Researcher: The target is a bacterial SnoaL-like domain-containing protein.

Target sequence: MNTSDNKALVQHIHAELDKGNGQAFIDSLADDASWTLEGTTPWSRTYAGKEAIRDELIKPLFAQFAAPYASKTERIIAEDDRVVVLFSGDVPTKAGKRYNNRYCYVYRLEGGKVKELTEYFDTALVQQALEAPPAAAHAG

Starting minibinder sequence: GYNMKIESKDDVREFLREQMPNNRFLYEDAKTAEELFDIFEEYFYPPGLSLVEDEEFLESFDANYDEVAKELIKEELNR

Folding the sequences together gives this model.
Amino acid sequence: MNTSDNKALVQHIHAELDKGNGQAFIDSLADDASWTLEGTTPWSRTYAGKEAIRDELIKPLFAQFAAPYASKTERIIAEDDRVVVLFSGDVPTKAGKRYNNRYCYVYRLEGGKVKELTEYFDTALVQQALEAPPAAAHAG
Amino acid sequence: GYNMKIESKDDVREFLREQMPNNRFLYEDAKTAEELFDIFEEYFYPPGLSLVEDEEFLESFDANYDEVAKELIKEELNR
Repeated sequence: MNTSDNKALVQHIHAELDKGNGQAFIDSLADDASWTLEGTTPWSRTYAGKEAIRDELIKPLFAQFAAPYASKTERIIAEDDRVVVLFSGDVPTKAGKRYNNRYCYVYRLEGGKVKELTEYFDTALVQQALEAPPAAAHAG
Repeated sequence: GYNMKIESKDDVREFLREQMPNNRFLYEDAKTAEELFDIFEEYFYPPGLSLVEDEEFLESFDANYDEVAKELIKEELNR
């Protein structure tokens, strides 16, 4: 796919996320996709494969939320096989915190699927608002 | 968020029916009503509504939630 096609795919993914549709993002992942959370938080690592992304990252994270996650896309920039999205999220947590992070997602597309995702975010907010991921979620 | 109006059984049904297709990855592997109830409580029953200042609103939601969840779970298991 060319750069314009890659940008359109990611625009669609994030337009659906902004409506509350997280399934569109999951469906866009290649089976061997990776998602890297940068930084040194307890959540910061590479999650390799669609199953690990679902079961070790997304499910444990969503279990901490007290309401549907709200997102708002701010800017999308594309070059070659990469698409960069600047966006914000906002959700109350079950622990009574507010998790309203701001993100820079760097997507790499291959064959019309998300092959790699690198996430930059406010690591101080993660430490303040989220509990560490549960050890049981890592079935390894 | 704050503008969500939950006043009736139909409102609760609409809220849950919107969440289900948007989040199928959370429940697609469940095989029993008990598993689906646990998933609904973990991910779709929004405890954040307990931060709403209107206790009568929260009681109205809770009175309708169990019945609607049972209905939607039954539909899901019959697909």

Modeller: All structures and outcomes here are computed predictions, plausible but not confirmed by measurement.

Researcher: What happens with N to Q at position 23 of the binder?

Modeller: Predicted affinity is about the same, so the starting design remains the template. In this loop, asparagine grazes target Q23 and F62, while the longer glutamine grazes only target Q23. Elsewhere, binder L51 gains contact with target P92 and binder F15 loses its packing against target P68.

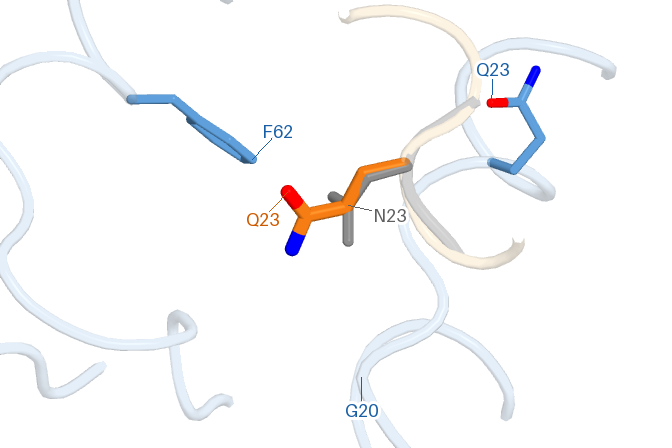
N to Q at position 23, with the old side chain gray, the new one orange, and target G20, Q23 and F62 blue. These views use one predicted model apiece and draw its polar contacts as dashes; only those that persist from model to model count as bonds in the text.

Researcher: What about P to K at position 21 with N to L at position 64?

Modeller: Computed binding goes up, and this becomes the template. Position 21, in helix 1, only brushes target N21 and Q23 either way, and position 64, in helix 3, has no lasting target contact. The effect may be indirect: binder F25 gains target G22, binder P47 trades target K94 for A67 and P68, and binder F15 and Q19 stop packing against target P68. Neither edit can be credited alone.

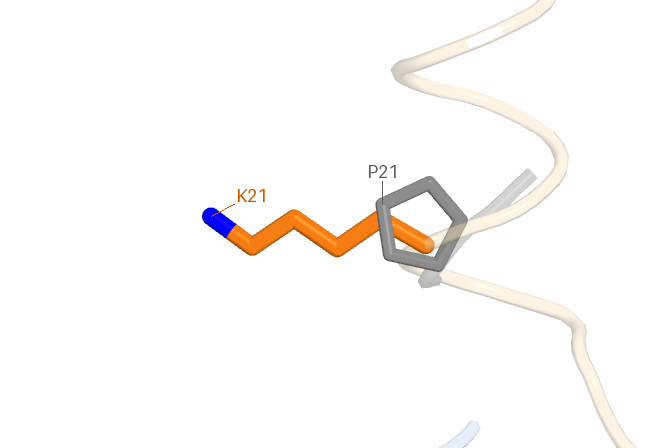
P to K at position 21, with no target residue near enough to draw.

Researcher: The next round pairs N to Q at position 23 with S to T at position 60.

Modeller: Predicted affinity increases, and both edits are carried forward. Where asparagine only skimmed the target, binder Q23 now hydrogen bonds to the backbone of target G20. Position 60, in helix 3, makes no stable contact before or after. The new bond is a plausible cause, but the same glutamine made no difference earlier, so T60 or the changed template may matter.

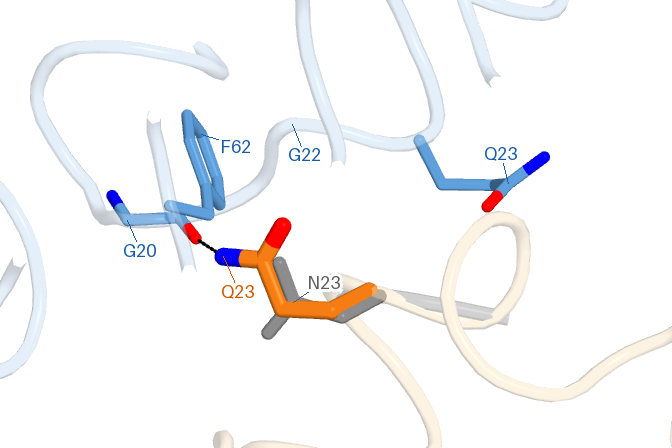
N to Q at position 23, beside target G20, G22, Q23 and F62.

Researcher: And Y to F at position 2 with Q to I at position 19?

Modeller: Computed binding goes down, so the template stays. Binder Y2 rests against target P68 and binder Q19 grazes it, but neither replacement holds a contact. Binder Q23 also loses its bond to target G20. A new salt bridge from binder R24 to target D27 apparently does not compensate.

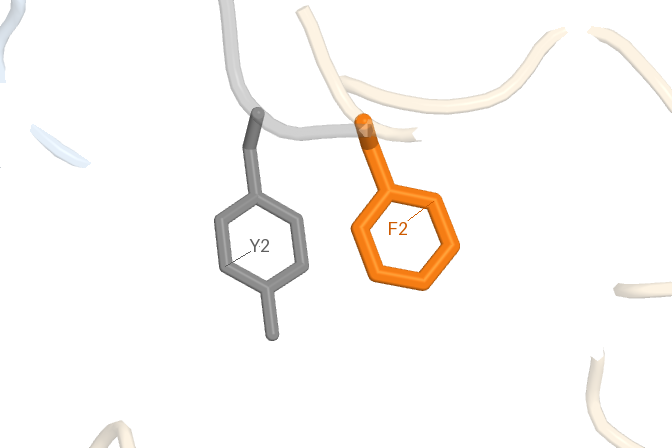
Y to F at position 2, with the old binder laid onto the new pose and no target residue within drawing range.

Researcher: How do R to S at position 24 and L to D at position 26 fare?

Modeller: Predicted affinity decreases sharply, and neither is kept. In the template loop, R24 lies against target Q23 and hydrogen bonds to it through its own backbone, while binder L26 leans on target K59 and F62. The variant cannot be placed reliably, so its contacts are unknown. Putting a carboxylate beside an aromatic ring could be costly, as could shortening the arginine.

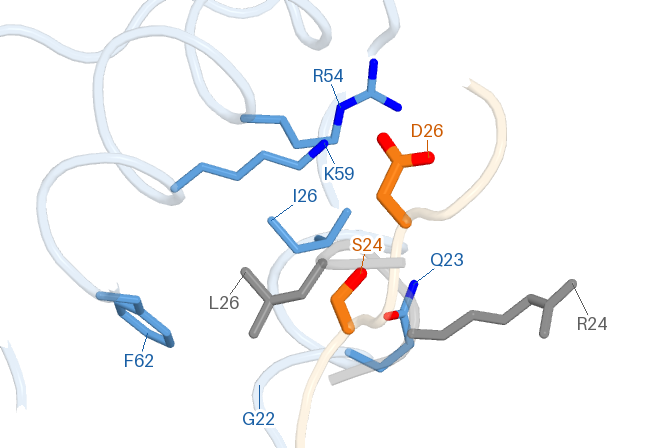
R to S at position 24 and L to D at position 26, laid onto the template's pose by target G22, Q23, I26, R54, K59 and F62.

Researcher: What does P to E at position 46 do?

Modeller: Computed binding goes up by a large margin, giving a new template. The proline, in helix 2, has no consistent target contact, whereas glutamate reaches target A66 and K94. Along the helix, binder P47, S50 and L51 gain packing against target A66, A67 and P68 respectively, though binder N22 loses a hydrogen bond to the target G20 backbone. Removing proline may let the helix seat better. The negative charge may also suit target K94, although no salt bridge from E46 is predicted.

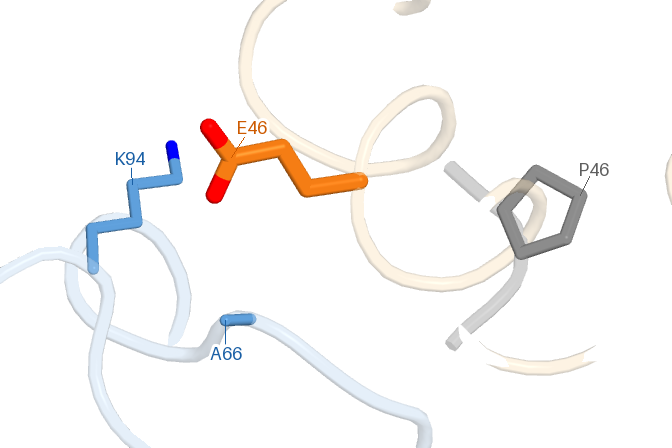
P to E at position 46, with the old binder laid onto the new pose beside target A66 and K94.

Researcher: What about Q to K at position 23 with L to D at position 26?

Modeller: There is a large decrease in predicted affinity, and the template stands. No trustworthy pose emerges. The edits remove the amide that bonds to target G20 and the leucine that meets target K59 and F62. Aspartate at 26 again accompanies a steep drop, which makes it suspect, but it is not tested alone.

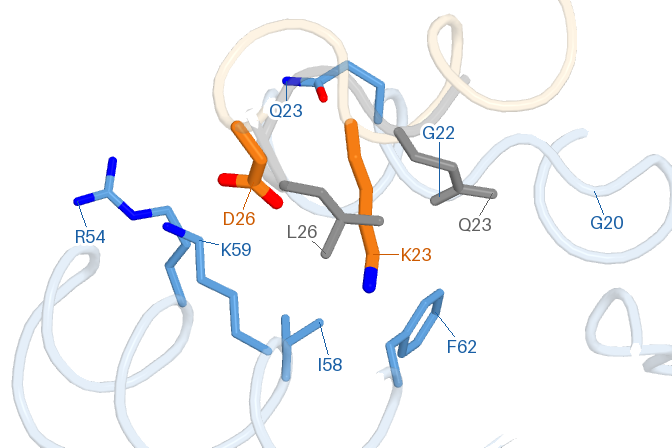
Q to K at position 23 and L to D at position 26, laid onto the template's pose by target G20, G22, Q23, R54, I58, K59 and F62.

Researcher: And F to I at position 57?

Modeller: Computed binding is essentially unchanged, and the edit is not adopted. Neither side chain at this helix 3 position keeps contact with the target, which probably explains why one hydrophobic residue can replace the other.

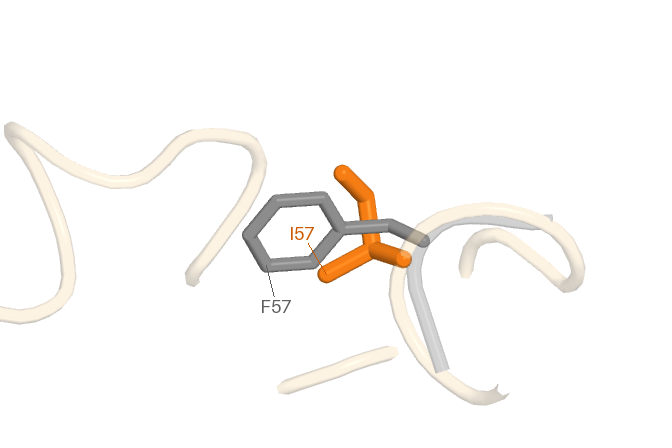
F to I at position 57, with no target residue close enough to show.

Researcher: This round has D to Q at position 29 and E to F at position 46.

Modeller: Predicted affinity decreases, so both are dropped. Binder D29 forms a salt bridge with target R54, which neutral glutamine hardly reaches, and the bridge from binder E28 goes too. At position 46, phenylalanine covers target A66, A67 and P68 but gives up K94. Among other shifts, binder G48 gains a backbone bond to target A66. The lost charge pairing may outweigh the new contacts.

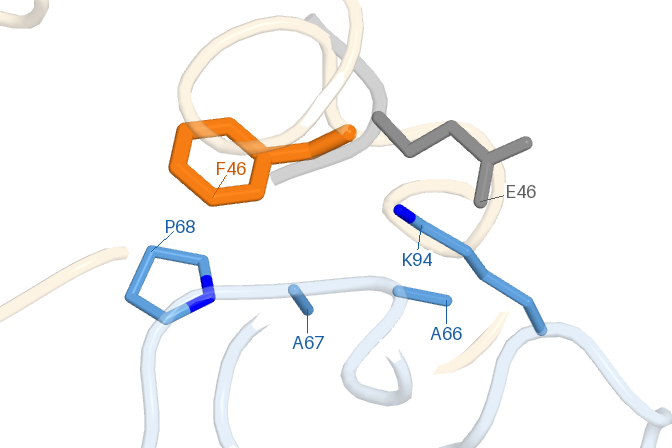
E to F at position 46, beside target A66, A67, P68 and K94.

Researcher: What follows from Q to L at position 23 and E to P at position 46?

Modeller: Computed binding goes down, leaving the template as it is. Leucine cannot make glutamine's bond to target G20 and only skims target G22, Q23 and F62. Proline gives up the contacts with target A66 and K94, and binder F25 loses target F62. Undoing the helpful glutamate is a likely cause, though the leucine may contribute.

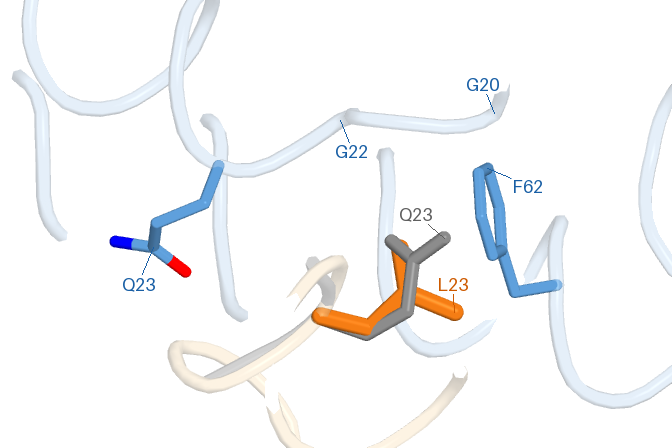
Q to L at position 23, beside target G20, G22, Q23 and F62.

Researcher: How about R to D at position 24 with F to A at position 40?

Modeller: Predicted affinity decreases greatly, and the pair is discarded. Aspartate keeps arginine's contacts with target Q23, and position 40, in helix 2, has no steady contact either way. Binder D29 loses its salt bridge to target R54 and binder N22 its packing against target G20, while other contacts form. This does not fully explain so large a drop. The charge reversal may disturb the loop, or losing the ring may loosen the binder's fold.

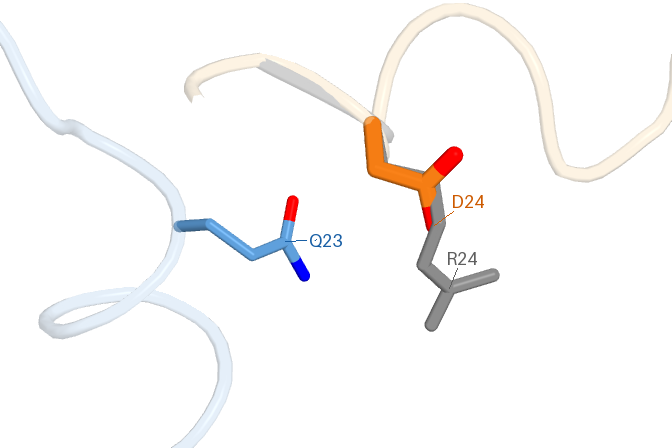
R to D at position 24, beside target Q23.

Researcher: And P to Q at position 47 with S to A at position 50?

Modeller: Computed binding goes down, and the template is retained. In helix 2, binder P47 spans target A66, A67 and P68, while glutamine misses A66. Position 50 meets target A67 as either serine or alanine. Proline's compact ring may fit this target loop better, although the edits are not separated.

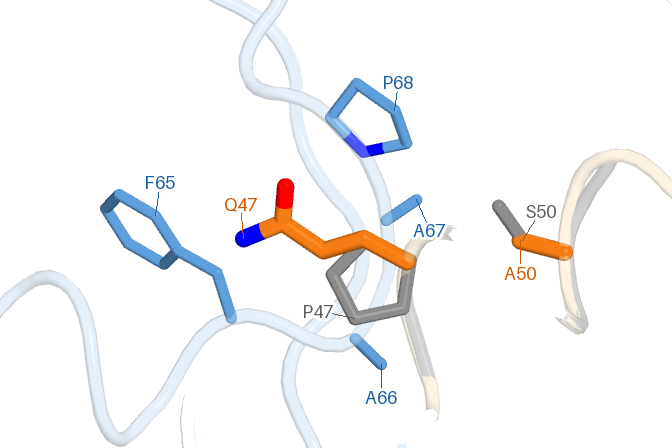
P to Q at position 47 and S to A at position 50, beside target F65, A66, A67 and P68.

Researcher: What comes of Y to F at position 2 with R to L at position 24?

Modeller: Predicted affinity decreases steeply, so neither edit stays. Binder Y2 and R24 sit against target P68 and Q23 respectively, but the variant's placement is too uncertain for comparison. Phenylalanine at 2 appeared in a milder loss, whereas each round replacing R24 has brought a large one, which points tentatively to the arginine.

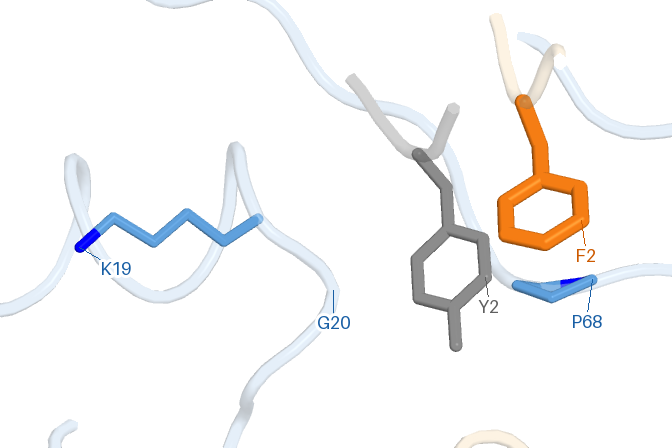
Y to F at position 2, with target K19, G20 and P68.

Researcher: Next are F to L at position 25 and E to R at position 28.

Modeller: Computed binding goes down, and the template holds. Binder F25 nestles among target G22, Q23, I26, R54, I58 and F62, and the smaller leucine retains only I26, R54 and I58. At position 28, a salt bridge with target R54 gives way to neighbouring positive charges. Binder N22, Q23 and R24 also lose hydrogen bonds. Poorer filling and repulsion could both contribute.

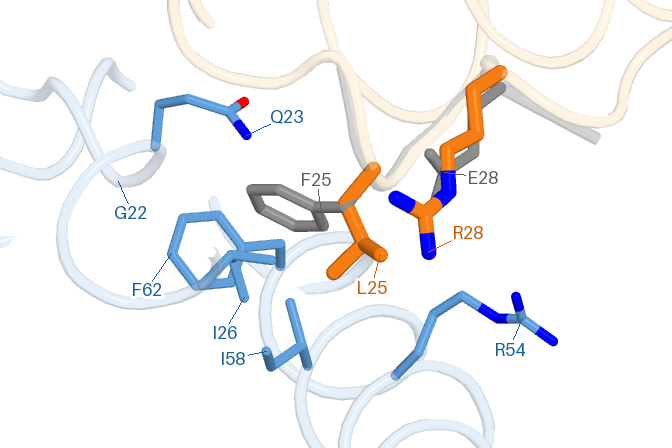
F to L at position 25 and E to R at position 28, among target G22, Q23, I26, R54, I58 and F62.

Researcher: What about Q to L at position 23 with D to E at position 29?

Modeller: Predicted affinity stays about level, and the template is unchanged. Leucine swaps the bond to target G20 for packing against target F62, which binder F25 loses, and binder N22 picks up a bond to G20. Glutamate preserves the salt bridge with target R54, though it approaches the negative target D55. These exchanges may balance, suggesting that binder Q23 is replaceable.

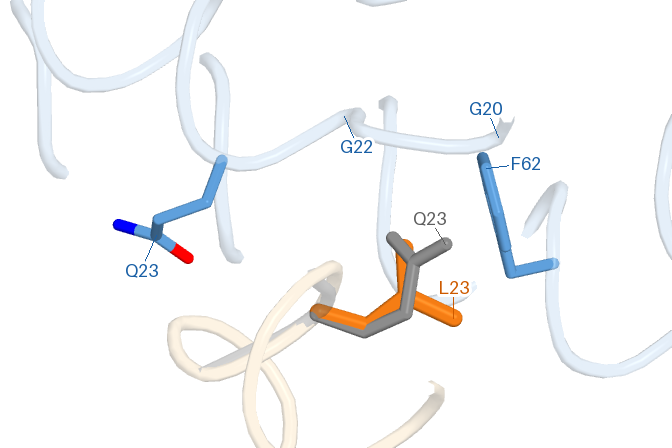
Q to L at position 23, with target G20, G22, Q23 and F62.

Researcher: And F to T at position 15 with F to Y at position 25?

Modeller: Computed binding goes down, so neither is carried forward. Threonine loses a faint contact between helix 1 and target P68. Tyrosine keeps much of phenylalanine's site but loses target G22 and F62, and the bond to target G20 passes from binder Q23 to N22. The added hydroxyl may fit this largely hydrophobic patch poorly, or threonine may unsettle helix 1.

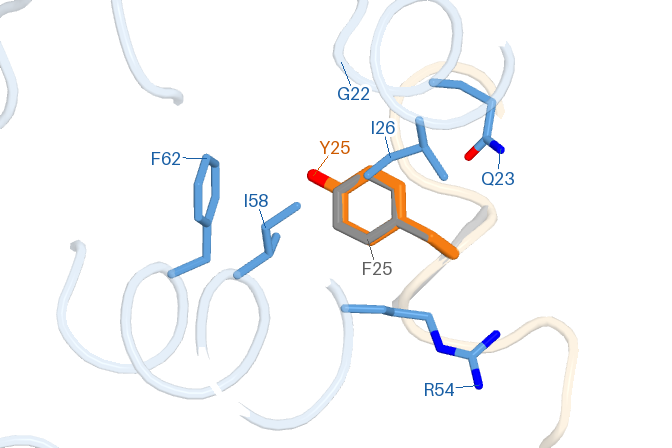
F to Y at position 25, among target G22, Q23, I26, R54, I58 and F62.

Researcher: How do N to S at position 22 and D to P at position 29 turn out?

Modeller: Predicted affinity decreases markedly, and both are set aside. Binder N22, in helix 1, fits against target G20 and N21 and makes backbone bonds with target G22 and Q23, while binder D29 pairs with target R54. The variant has no dependable pose. Proline removes a charge and constrains the loop, and serine offers less packing surface, so either could be responsible.

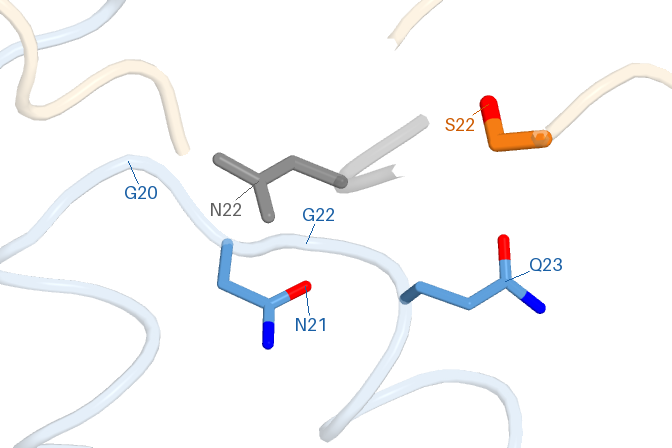
N to S at position 22, laid onto the template's pose by target G20, N21, G22 and Q23.

Researcher: What does R to Y at position 24 do?

Modeller: Computed binding goes down sharply, and the template keeps its arginine. That residue lies against target Q23, whereas the tyrosine variant cannot be positioned with confidence. This lone edit shows that position 24 matters to the prediction. The contacts do not say why, since aspartate preserved them in a design that also fared far worse.

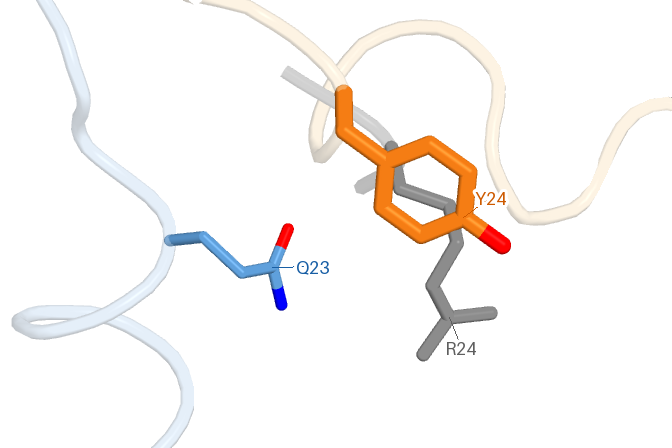
R to Y at position 24, beside target Q23.

Researcher: Which design is best overall?

Modeller: It is the template from the sixth round, with far higher predicted affinity than the start and a confidently modelled interface. It carries P to K at position 21, N to Q at position 23, P to E at position 46, S to T at position 60 and N to L at position 64.

Final sequence: GYNMKIESKDDVREFLREQMKNQRFLYEDAKTAEELFDIFEEYFYEPGLSLVEDEEFLETFDALYDEVAKELIKEELNR

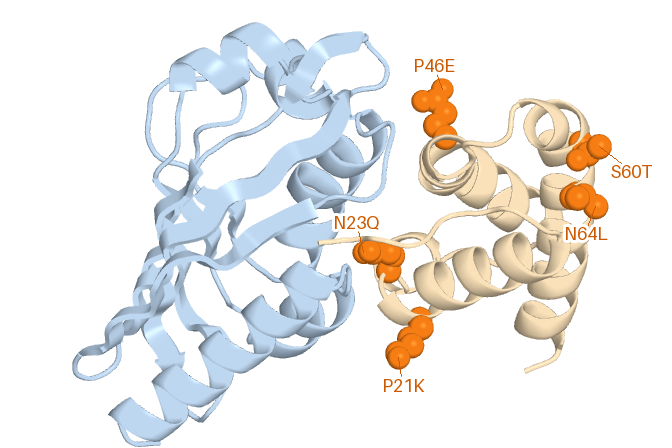
The whole final complex, with the target pale blue, the binder pale orange and side chains that differ from the start as orange spheres.

Researcher: What does this target want from a binder?

Modeller: The predictions favor a binder segment, N22 through F25, that hydrogen bonds along target G20 to Q23, with arginine kept at 24. They favor hydrophobic F25 and L26 over the patch around target I26, I58 and F62, and acidic side chains at binder positions 28 and 29 facing target R54. In helix 2, they favor E46 against target A66 and K94, with binder P47, S50 and L51 following the target's A66 to P68 loop. Binder G1, Y2, E42 and Y43 also make contacts, though their individual worth is untested.

The clearest evidence concerns binder E46 and R24, since the other preferences rest on paired edits. Positions 23 and 57 tolerate some change. In the binder, the predictions argue against replacing R24, putting proline at 46, shrinking or hydroxylating F25, placing aspartate at 26, and removing or reversing the negative charges that face target R54.